The target is a transcriptional regulator from Pseudomonadota, and the site is built mainly from its helices. A strip of leucine, valine, methionine, isoleucine and phenylalanine side chains runs between arginines, glutamates and glutamines. A binder must cover the nonpolar strip without burying charges unpaired, and still satisfy the polar rim. The 91-residue minibinder described here approached it with two of its helices, the first and the fourth.

Every structure and outcome below is a computed prediction; none has been tested in the laboratory.

Target sequence: MDQTVAKKTGSALKRIEGQVRGLQKMIDEDRYCIDIVTQIEAVRAALARVEADLLRQHLQHCVHKAMASRERGEQERVIEELVQVFRRQN

Starting binder sequence: SERFEKIIEKLIIVIDVLVENTESPKVAKKLKSIVKELESIKHPSKEAKKTLKKIAEELEKIVKDDPDINELMKKILQELAEVIRKLIKQN

Here is the predicted structure of the unmutated complex.
């Protein structure tokens, strides 16, 4: 994993950790349910962005490596990974 | 519904990666246009299916007609078109 992406991802996950701690406090304070649900949706959206960033970086690396390599094994592996990307989201 | 939107999101991610990895400005422009079309699709609908069919045909045409793409790019574009056609059939 590229060190720049690892740092960005780590920072985003740290912020998400804080958001989850905020949810725990809202529950402890018996806050209004809709406010808690709204904050849960914010956490889910933040996690979805981290997921998308990681997937993009992984695919960028795999495609770049396969295009630089003329080995059929590397190209077949990229195709298999693409198939799995779409199959696993059921 | 969640599955449909997730597949659209992943198609966009993969095609964006291809834009970054093609040396053909012509192909990059076509792929960027396809990304914009995919971004306009929010939910399954008759209109979305027509747009998806158009996109699948555009991808297949790049594979068939564009002399500048390498074999890996052809295989990836063919796989994406197949994913799109399966998505249409399932929704």
């Amino acid at each position: 994993m590229d060190q720049t992406v690892a740092k960005k991802t780590g920072s985003a996950l740290k912020r998400i950790e804080g958001q989850v701690r905020g949810l725990q406090k809202m529950i402890d304070e018996d806050r209004y349910c809709i406010d808690i649900v709204t904050q849960i949706e914010a956490v889910r959206a933040a996690l979805a962005r981290v997921e998308a960033d990681l997937l993009r970086q992984h695919l960028q690396h795999c495609v770049h490596k396969a295009m630089a390599s003329r080995e059929r094994g590397e190209q077949e592996r990229v195709i298999e990974e693409l198939v799995q990307v779409f199959r696993r989201q059921n | 519904s969640e599955r449909f939107e997730k597949i659209i999101e992943k198609l966009i991610i993969v095609i964006d990666v291809l834009v970054e990895n093609t040396e053909s400005p012509k192909v990059a422009k076509k792929l960027k246009s396809i990304v914009k079309e995919l971004e306009s699709i929010k939910h399954p609908s008759k209109e979305a299916k027509k747009t998806l069919k158009k996109i699948a045909e555009e991808l297949e045409k790049i594979v068939k007609d564009d002399p500048d793409i390498n074999e890996l790019m052809k295989k990836i574009l063919q796989e994406l078109a197949e994913v799109i056609r399966k998505l249409i059939k399932q929704n």

In the starting model, binder Ile7, Lys10, Leu11, Val14, Leu80 and Val83 surrounded target Phe86. Binder Ile13 and Val17 lay further along helix 1, near target Arg56 and Leu59, and binder Leu72 sat at the start of helix 4 against target Ala66 and Met67.

## Trial 1

The mutations were I7V, E9V, K10L and I13D, all on helix 1. The new design was far less likely to bind, by the model, and the starting design was kept. Lys10 had hydrogen-bonded to the backbone of target Val85; Leu10 kept the nonpolar contacts but could not make that bond. Ile13 had packed on Ala52, Leu55 and Arg56, whereas Asp13 reached only Arg56, through a salt bridge. Probably the new ion pair did not repay the lost nonpolar contact, though the four changes cannot be separated.

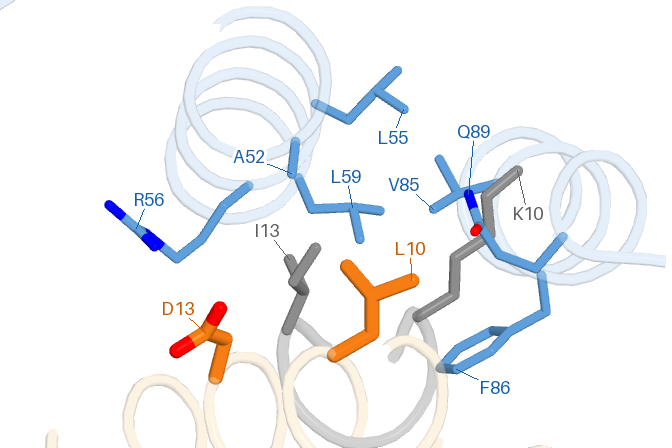
Close-up of K10L and I13D, with the old side chains gray, the new ones orange and target residues including Arg56, Val85 and Phe86 blue. Each close-up shows one of several predicted models, with close polar atoms joined by dashes; the text goes by what most predictions agree on, which may be fewer bonds.

## Trial 2

K10T and D16Q on helix 1 were combined with E79P and V83F on helix 4. By the model, this design too was far less likely to bind, and it was dropped. Thr10 lost the hydrogen bond to the Val85 backbone, and Gln16 replaced a salt bridge to target Arg56 with a hydrogen bond. Phe83 still packed on target Phe86. Proline fits poorly inside a helix, so E79P may have contributed, but no single mutation can be blamed.

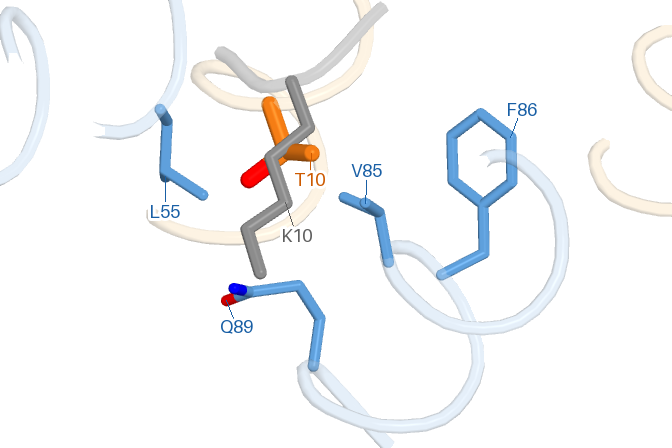
Close-up of K10T beside target Leu55, Val85, Phe86 and Gln89.

## Trial 3

Four helix 1 mutations came next: E2M, R3F, I13W and V14A. The model rated the result less likely to bind, so the best design so far was unchanged. Trp13 gave up Ala52 but kept Leu55 and Arg56 and added Leu59. Val14 had packed on target Leu82 and Phe86; Ala14 made only slight contact with Leu59. The likeliest cost was the nonpolar bulk lost at position 14, which the larger Trp13 did not make good.

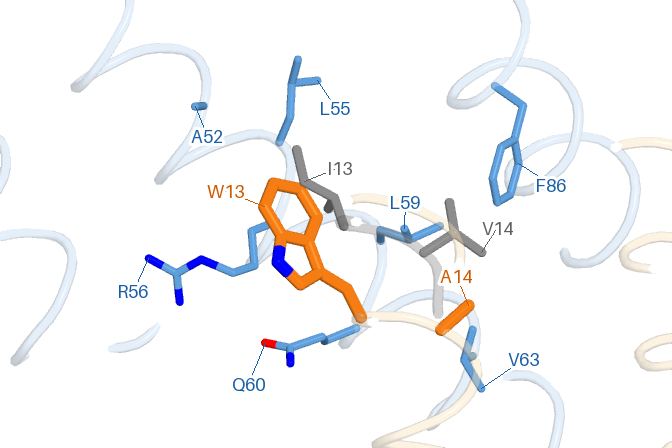
Close-up of I13W and V14A near target Ala52, Arg56, Leu59 and Phe86.

## Trial 4

This trial combined K6R at the start of helix 1, N70P in the loop before helix 4, and K75M and E79Y on helix 4. The design was more likely to bind, by the model, and all four mutations were carried forward. Arg6 kept the salt bridge to target Glu51 and added a hydrogen bond to Gln89. Met75 packed on Gln75 and Ile79, and Tyr79 on Leu82, Val83 and Phe86, where Lys and Glu had made little contact. Exchanging charged chains for nonpolar and aromatic ones beside this nonpolar strip plausibly helped, but the gain belongs to the set.

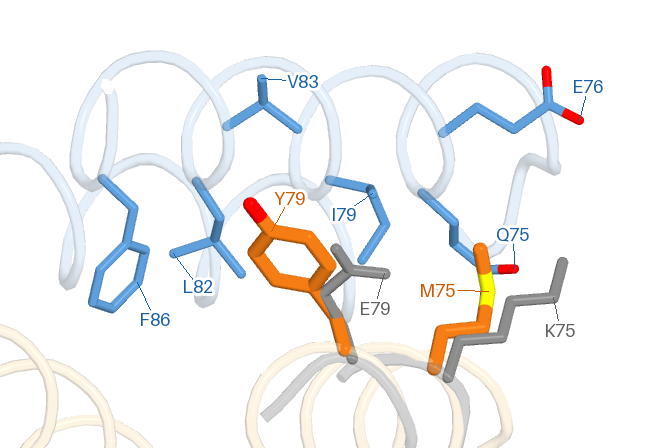
Close-up of K75M and E79Y with target Ile79, Leu82, Val83 and Phe86.

## Trial 5

R6L, E60M, L72S and M75K were made on the new best design. By the model it was about as likely to bind as before, and the mutations were not kept. Leu6 lost both polar contacts of Arg6. Ser72 kept target Ala66 and Gln75 but lost Val63, Met67 and Val78, while Lys75 still packed on Ile79 despite lying near the like-charged Arg72. Position 60 faced away from the target. So much lost contact for so little predicted change is not explained by the contacts.

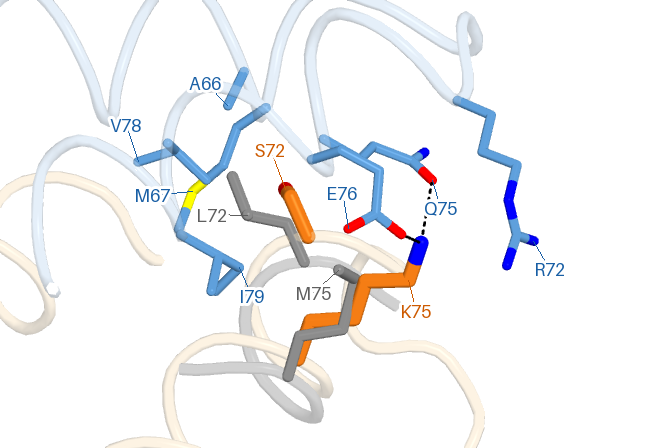
Close-up of L72S and M75K around target Ala66, Met67, Arg72 and Gln75.

## Trial 6

The mutations E2I, R3G, V14A and N21F all fell on helix 1. The model saw no real change in the likelihood of binding, and the best design so far stayed in place. Ile2 lost a salt bridge to target Arg44, and Gly3 lost contact with Arg88. Asn21 had hydrogen-bonded to Gln60; Phe21 instead packed on Val63, His64 and Met67. Added aromatic surface there may have offset losses elsewhere, including those at Ala14.

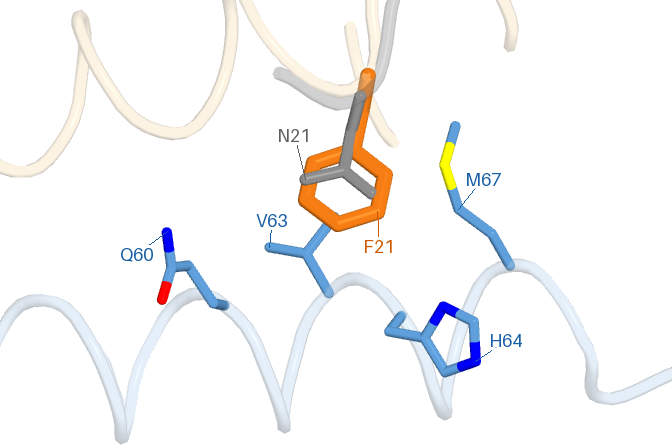
Close-up of N21F near target Gln60, Val63, His64 and Met67.

## Trial 7

R3Q and V14I on helix 1 were paired with L72K and L80H on helix 4. This version was less likely to bind, by the model, and was set aside. Lys72 formed hydrogen bonds to the backbone of target Ala66 and Ser69 but lost packing on Ala66, Val63 and Val78. Ile14 no longer packed on Phe86, while His80 still did. One plausible cost was placing polar His80 against a nonpolar patch.

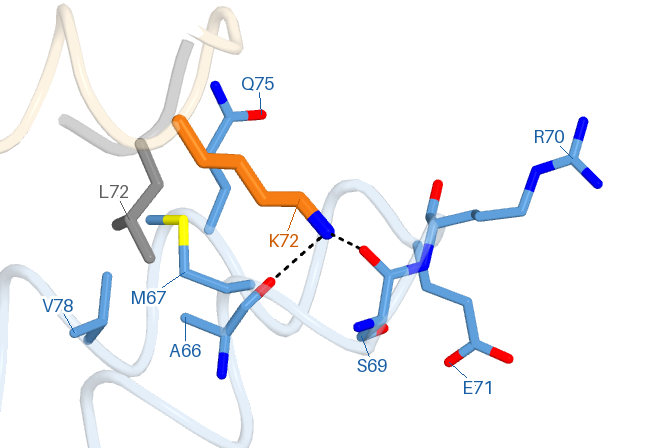
Close-up of L72K near target Ala66, Met67, Ser69 and Gln75.

## Trial 8

I13E and V17D on helix 1 were tested with Y79V and L80V on helix 4. The outcome was a design far less likely to bind, by the model, and nothing was carried forward. The prediction settled on no reliable arrangement, so there are no new contacts to compare. In the best design so far, Ile13 and Val17 both packed on nonpolar parts of the target; acidic side chains there probably fit badly.

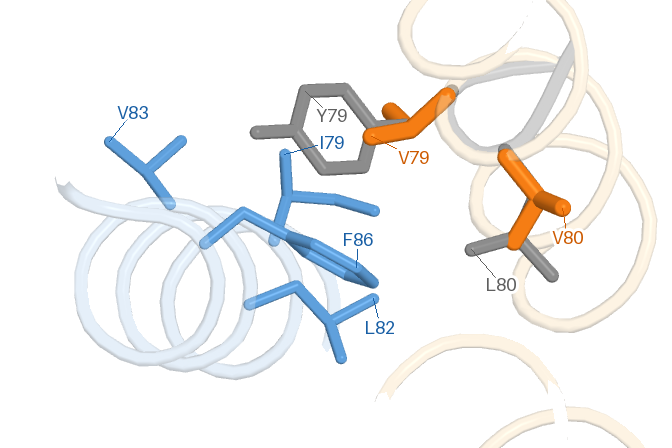
Close-up of Y79V and L80V, laid onto the earlier design's pose, near target Leu82, Val83 and Phe86.

## Trial 9

R6K, D16A and E20Q on helix 1 accompanied Y79E on helix 4. The design became far less likely to bind, by the model, and the previous one was retained. Lys6 made only slight contact with target Glu51, and Ala16 could no longer pair with Arg56. Glu79 lost the packing Tyr79 had made on Leu82 and Phe86. Losing the negative charge opposite Arg56 is a reasonable suspect, but not an isolated one.

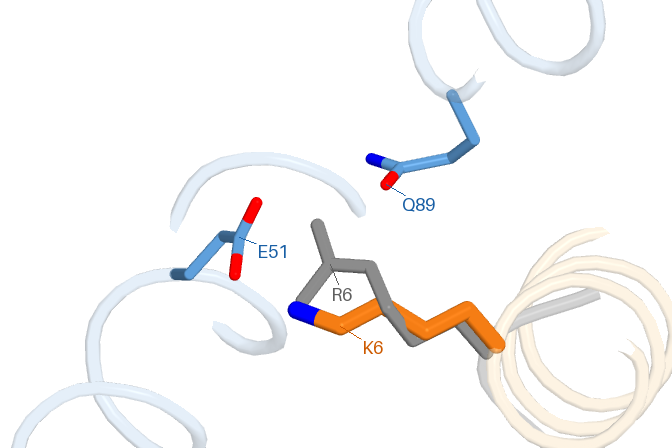
Close-up of R6K beside target Glu51 and Gln89.

## Trial 10

Here I13L, D16E and V17M on helix 1 joined P70F in the loop. The model judged the design less likely to bind, so it was not adopted. Leu13 kept the contacts of Ile13, Glu16 kept the salt bridge to target Arg56, and Phe70 gained packing on Met67. Met17 lost Leu59. With so much preserved, the contacts do not clearly explain the drop; small differences in side-chain shape may matter.

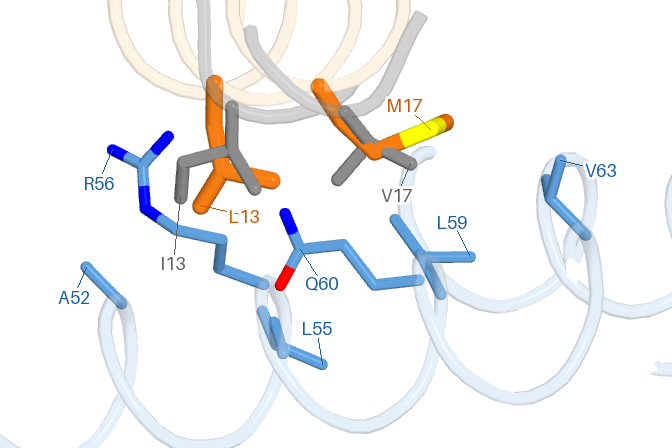
Close-up of I13L and V17M near target Leu55, Arg56, Leu59 and Val63.

## Trial 11

The set was I13K, D16S and E20Y on helix 1, with Y79I on helix 4. It was far less likely to bind, by the model, and the best design so far remained. Again no dependable arrangement emerged, so contacts cannot be compared. Beforehand, Ile13 had packed beside target Arg56 and Asp16 had paired with it. The mutations placed a positive charge near that arginine and removed a negative one, a likely source of repulsion.

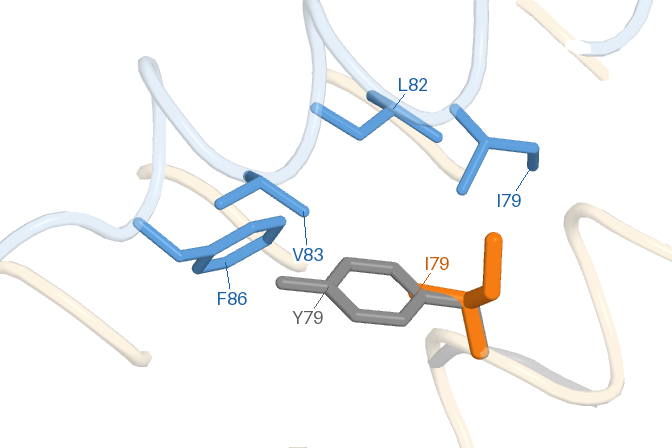
Close-up of Y79I, laid onto the earlier design's pose, near target Ile79, Leu82, Val83 and Phe86.

## Trial 12

R6S and V19I on helix 1, K50A on helix 3 and Y79L on helix 4 were combined. Predicted binding was about as likely as before, and the mutations were not kept. Ser6 lost both polar contacts to target Glu51 and Gln89. Leu79 still packed on Leu82 and Val83, though not on Phe86. Positions 19 and 50 did not touch the target. Leucine's nonpolar bulk perhaps did most of what Tyr79 had done.

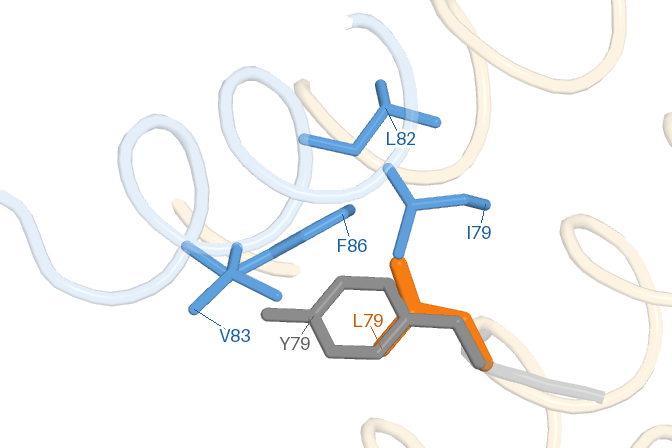
Close-up of Y79L near target Ile79, Leu82, Val83 and Phe86.

## Trial 13

R3W, K10Y, L11I and V17E changed helix 1 in four places. By the model, the design was far less likely to bind, and it was rejected. The whole binder shifted on the target. Tyr10 touched more residues than Lys10 but lost the hydrogen bond to the Val85 backbone, and Glu17 gained hydrogen bonds to Gln60 and His64 while losing Leu59. Salt bridges from binder Glu2 and Arg6 also disappeared. Putting a charge at the formerly nonpolar position 17 may have contributed.

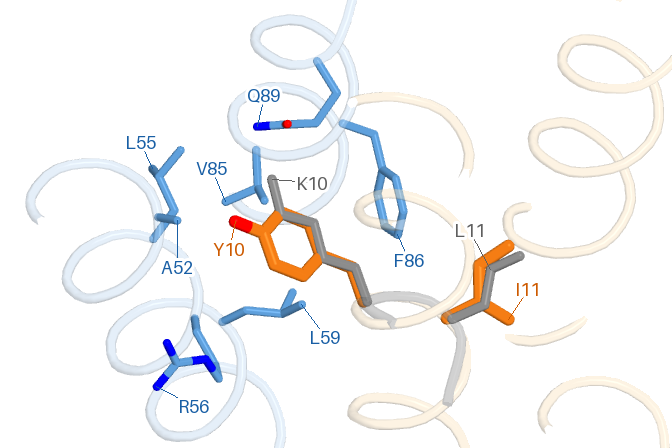
Close-up of K10Y and L11I, with the old binder laid onto the new pose, near target Arg56, Val85 and Phe86.

## Trial 14

Three helix 1 mutations, I7Q, I13E and V17Q, came with P70L in the loop. The result was far less likely to bind, by the model, and was discarded. No reliable arrangement was predicted. Ile7 had packed on target Phe86, Ile13 on Leu55, and Val17 on Leu59 and Val63. Replacing three nonpolar side chains with polar or charged ones probably undercut the nonpolar contact.

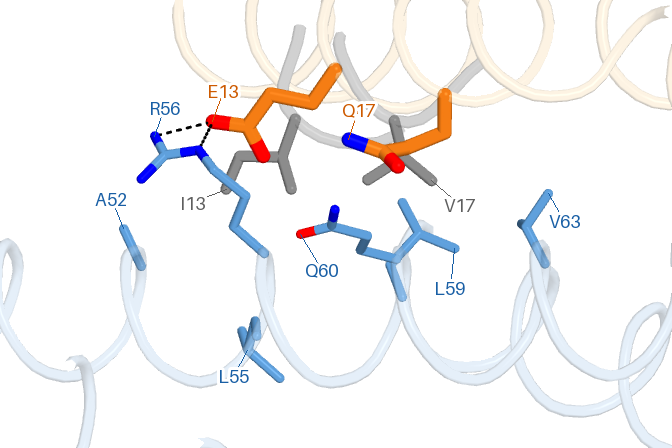
Close-up of I13E and V17Q near target Leu55, Arg56, Leu59 and Val63.

## Trial 15

E2F, R3T and N21E on helix 1 were joined by Y79W on helix 4. The design was less likely to bind, by the model, and the best design so far stood. Phe2 lost the salt bridge to target Arg44. Glu21 hydrogen-bonded to Gln60 and His64 but lost Met67. Trp79 kept every packing partner of Tyr79, yet nearby Leu80 lost Phe86. Trp79's greater size may have disturbed that packing.

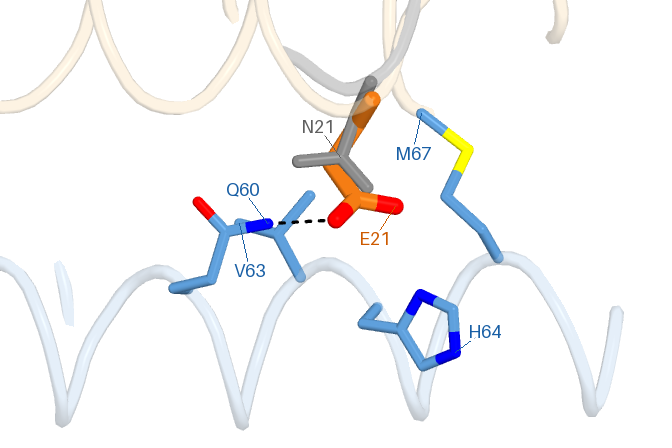
Close-up of N21E near target Gln60, Val63, His64 and Met67.

## Trial 16

The mutations were V17A on helix 1, E37S on helix 2, and L72N and Y79E on helix 4. This design was more likely to bind, by the model, and became the new best, with all four mutations carried forward. Ala17 kept only target Val63. Asn72 gave up nonpolar contacts but hydrogen-bonded to the backbone of Ala66 and Met67. Glu79, the starting residue restored, packed only on Val83. Arg3 gained hydrogen bonds to the backbone of Phe86 and Arg88, while the salt bridges from Glu2 and Arg6 were lost. The new polar contacts may have outweighed the lost packing, but no mutation was isolated.

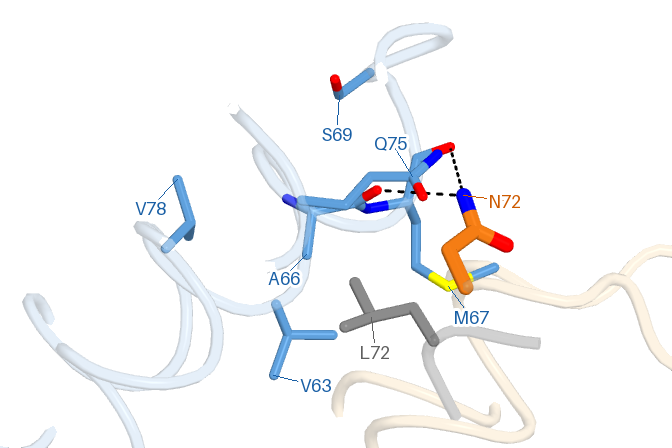
Close-up of L72N near target Ala66, Met67, Ser69 and Gln75.

## Trial 17

I69A in the loop was combined with N72L, M75R and Q90N on helix 4. By the model, the design was far less likely to bind, and it was not adopted. Leu72 recovered packing on target Ala66 and Ile79 but lost the hydrogen bonds to the backbone. Arg75 formed a salt bridge with Glu76, and Arg3 lost its backbone hydrogen bonds. Losing several polar contacts together may explain the fall, though the mutations cannot be ranked.

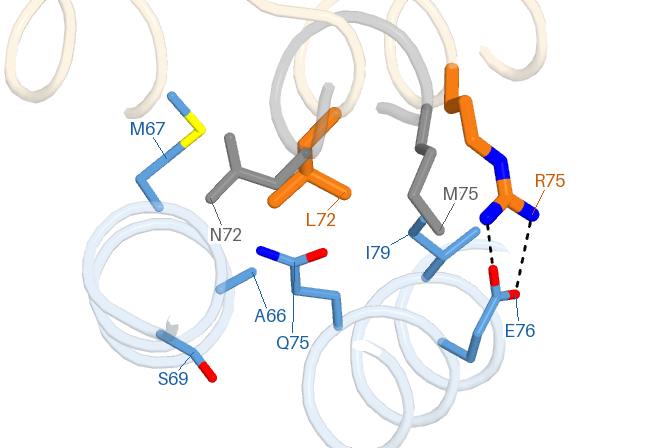
Close-up of N72L and M75R near target Ala66, Met67, Glu76 and Ile79.

## The final design

The best design overall was the one from trial 16, far more likely to bind than the starting design, by the model. It differs from the start by K6R, V17A, E37S, N70P, L72N and K75M.

Final binder sequence: SERFERIIEKLIIVIDALVENTESPKVAKKLKSIVKSLESIKHPSKEAKKTLKKIAEELEKIVKDDPDIPENMKMILQELAEVIRKLIKQN

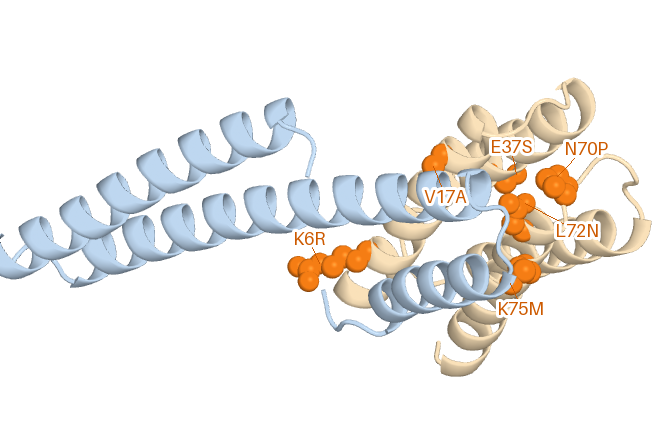
The whole final complex, with the target pale blue, the binder pale orange and side chains that differ from the start shown as orange spheres.

## What this target wants from a binder

The predictions favor a nonpolar core around target Phe86, supplied by Leu11, Val14, Leu80 and Val83. Position 14 is uncertain: alanine appeared in one weaker design and one that held level. Lys10 suits the edge of this patch, combining packing with a hydrogen bond to the Val85 backbone. Leu, Thr and Tyr there all appeared in much weaker designs, always with other mutations.

Further along helix 1, position 13 favors isoleucine. Asp, Glu and Lys came with large predicted losses, Leu and Trp with smaller ones. Position 17 favors a small nonpolar side chain, Val or Ala; Asp, Glu and Gln are best avoided. Position 16 favors Asp, facing target Arg56, and none of its replacements coincided with a gain.

On helix 4, position 72 seems to suit a short polar side chain that can reach the target backbone. Asn was in the best design, Ser held level and Lys did worse. Met fits position 75, though Lys was tolerated once. Position 79 depends on its surroundings: Tyr and Leu performed alike, while Glu appeared in both a much weaker design and the best one.

At the rim, the Arg6 salt bridge to Glu51 looks dispensable, since designs with Leu or Ser there held level. Arg3 is worth keeping for its hydrogen bonds to the target backbone, although Gly was once tolerated. Because mutations were tested in groups, these preferences are better treated as starting points than as rules.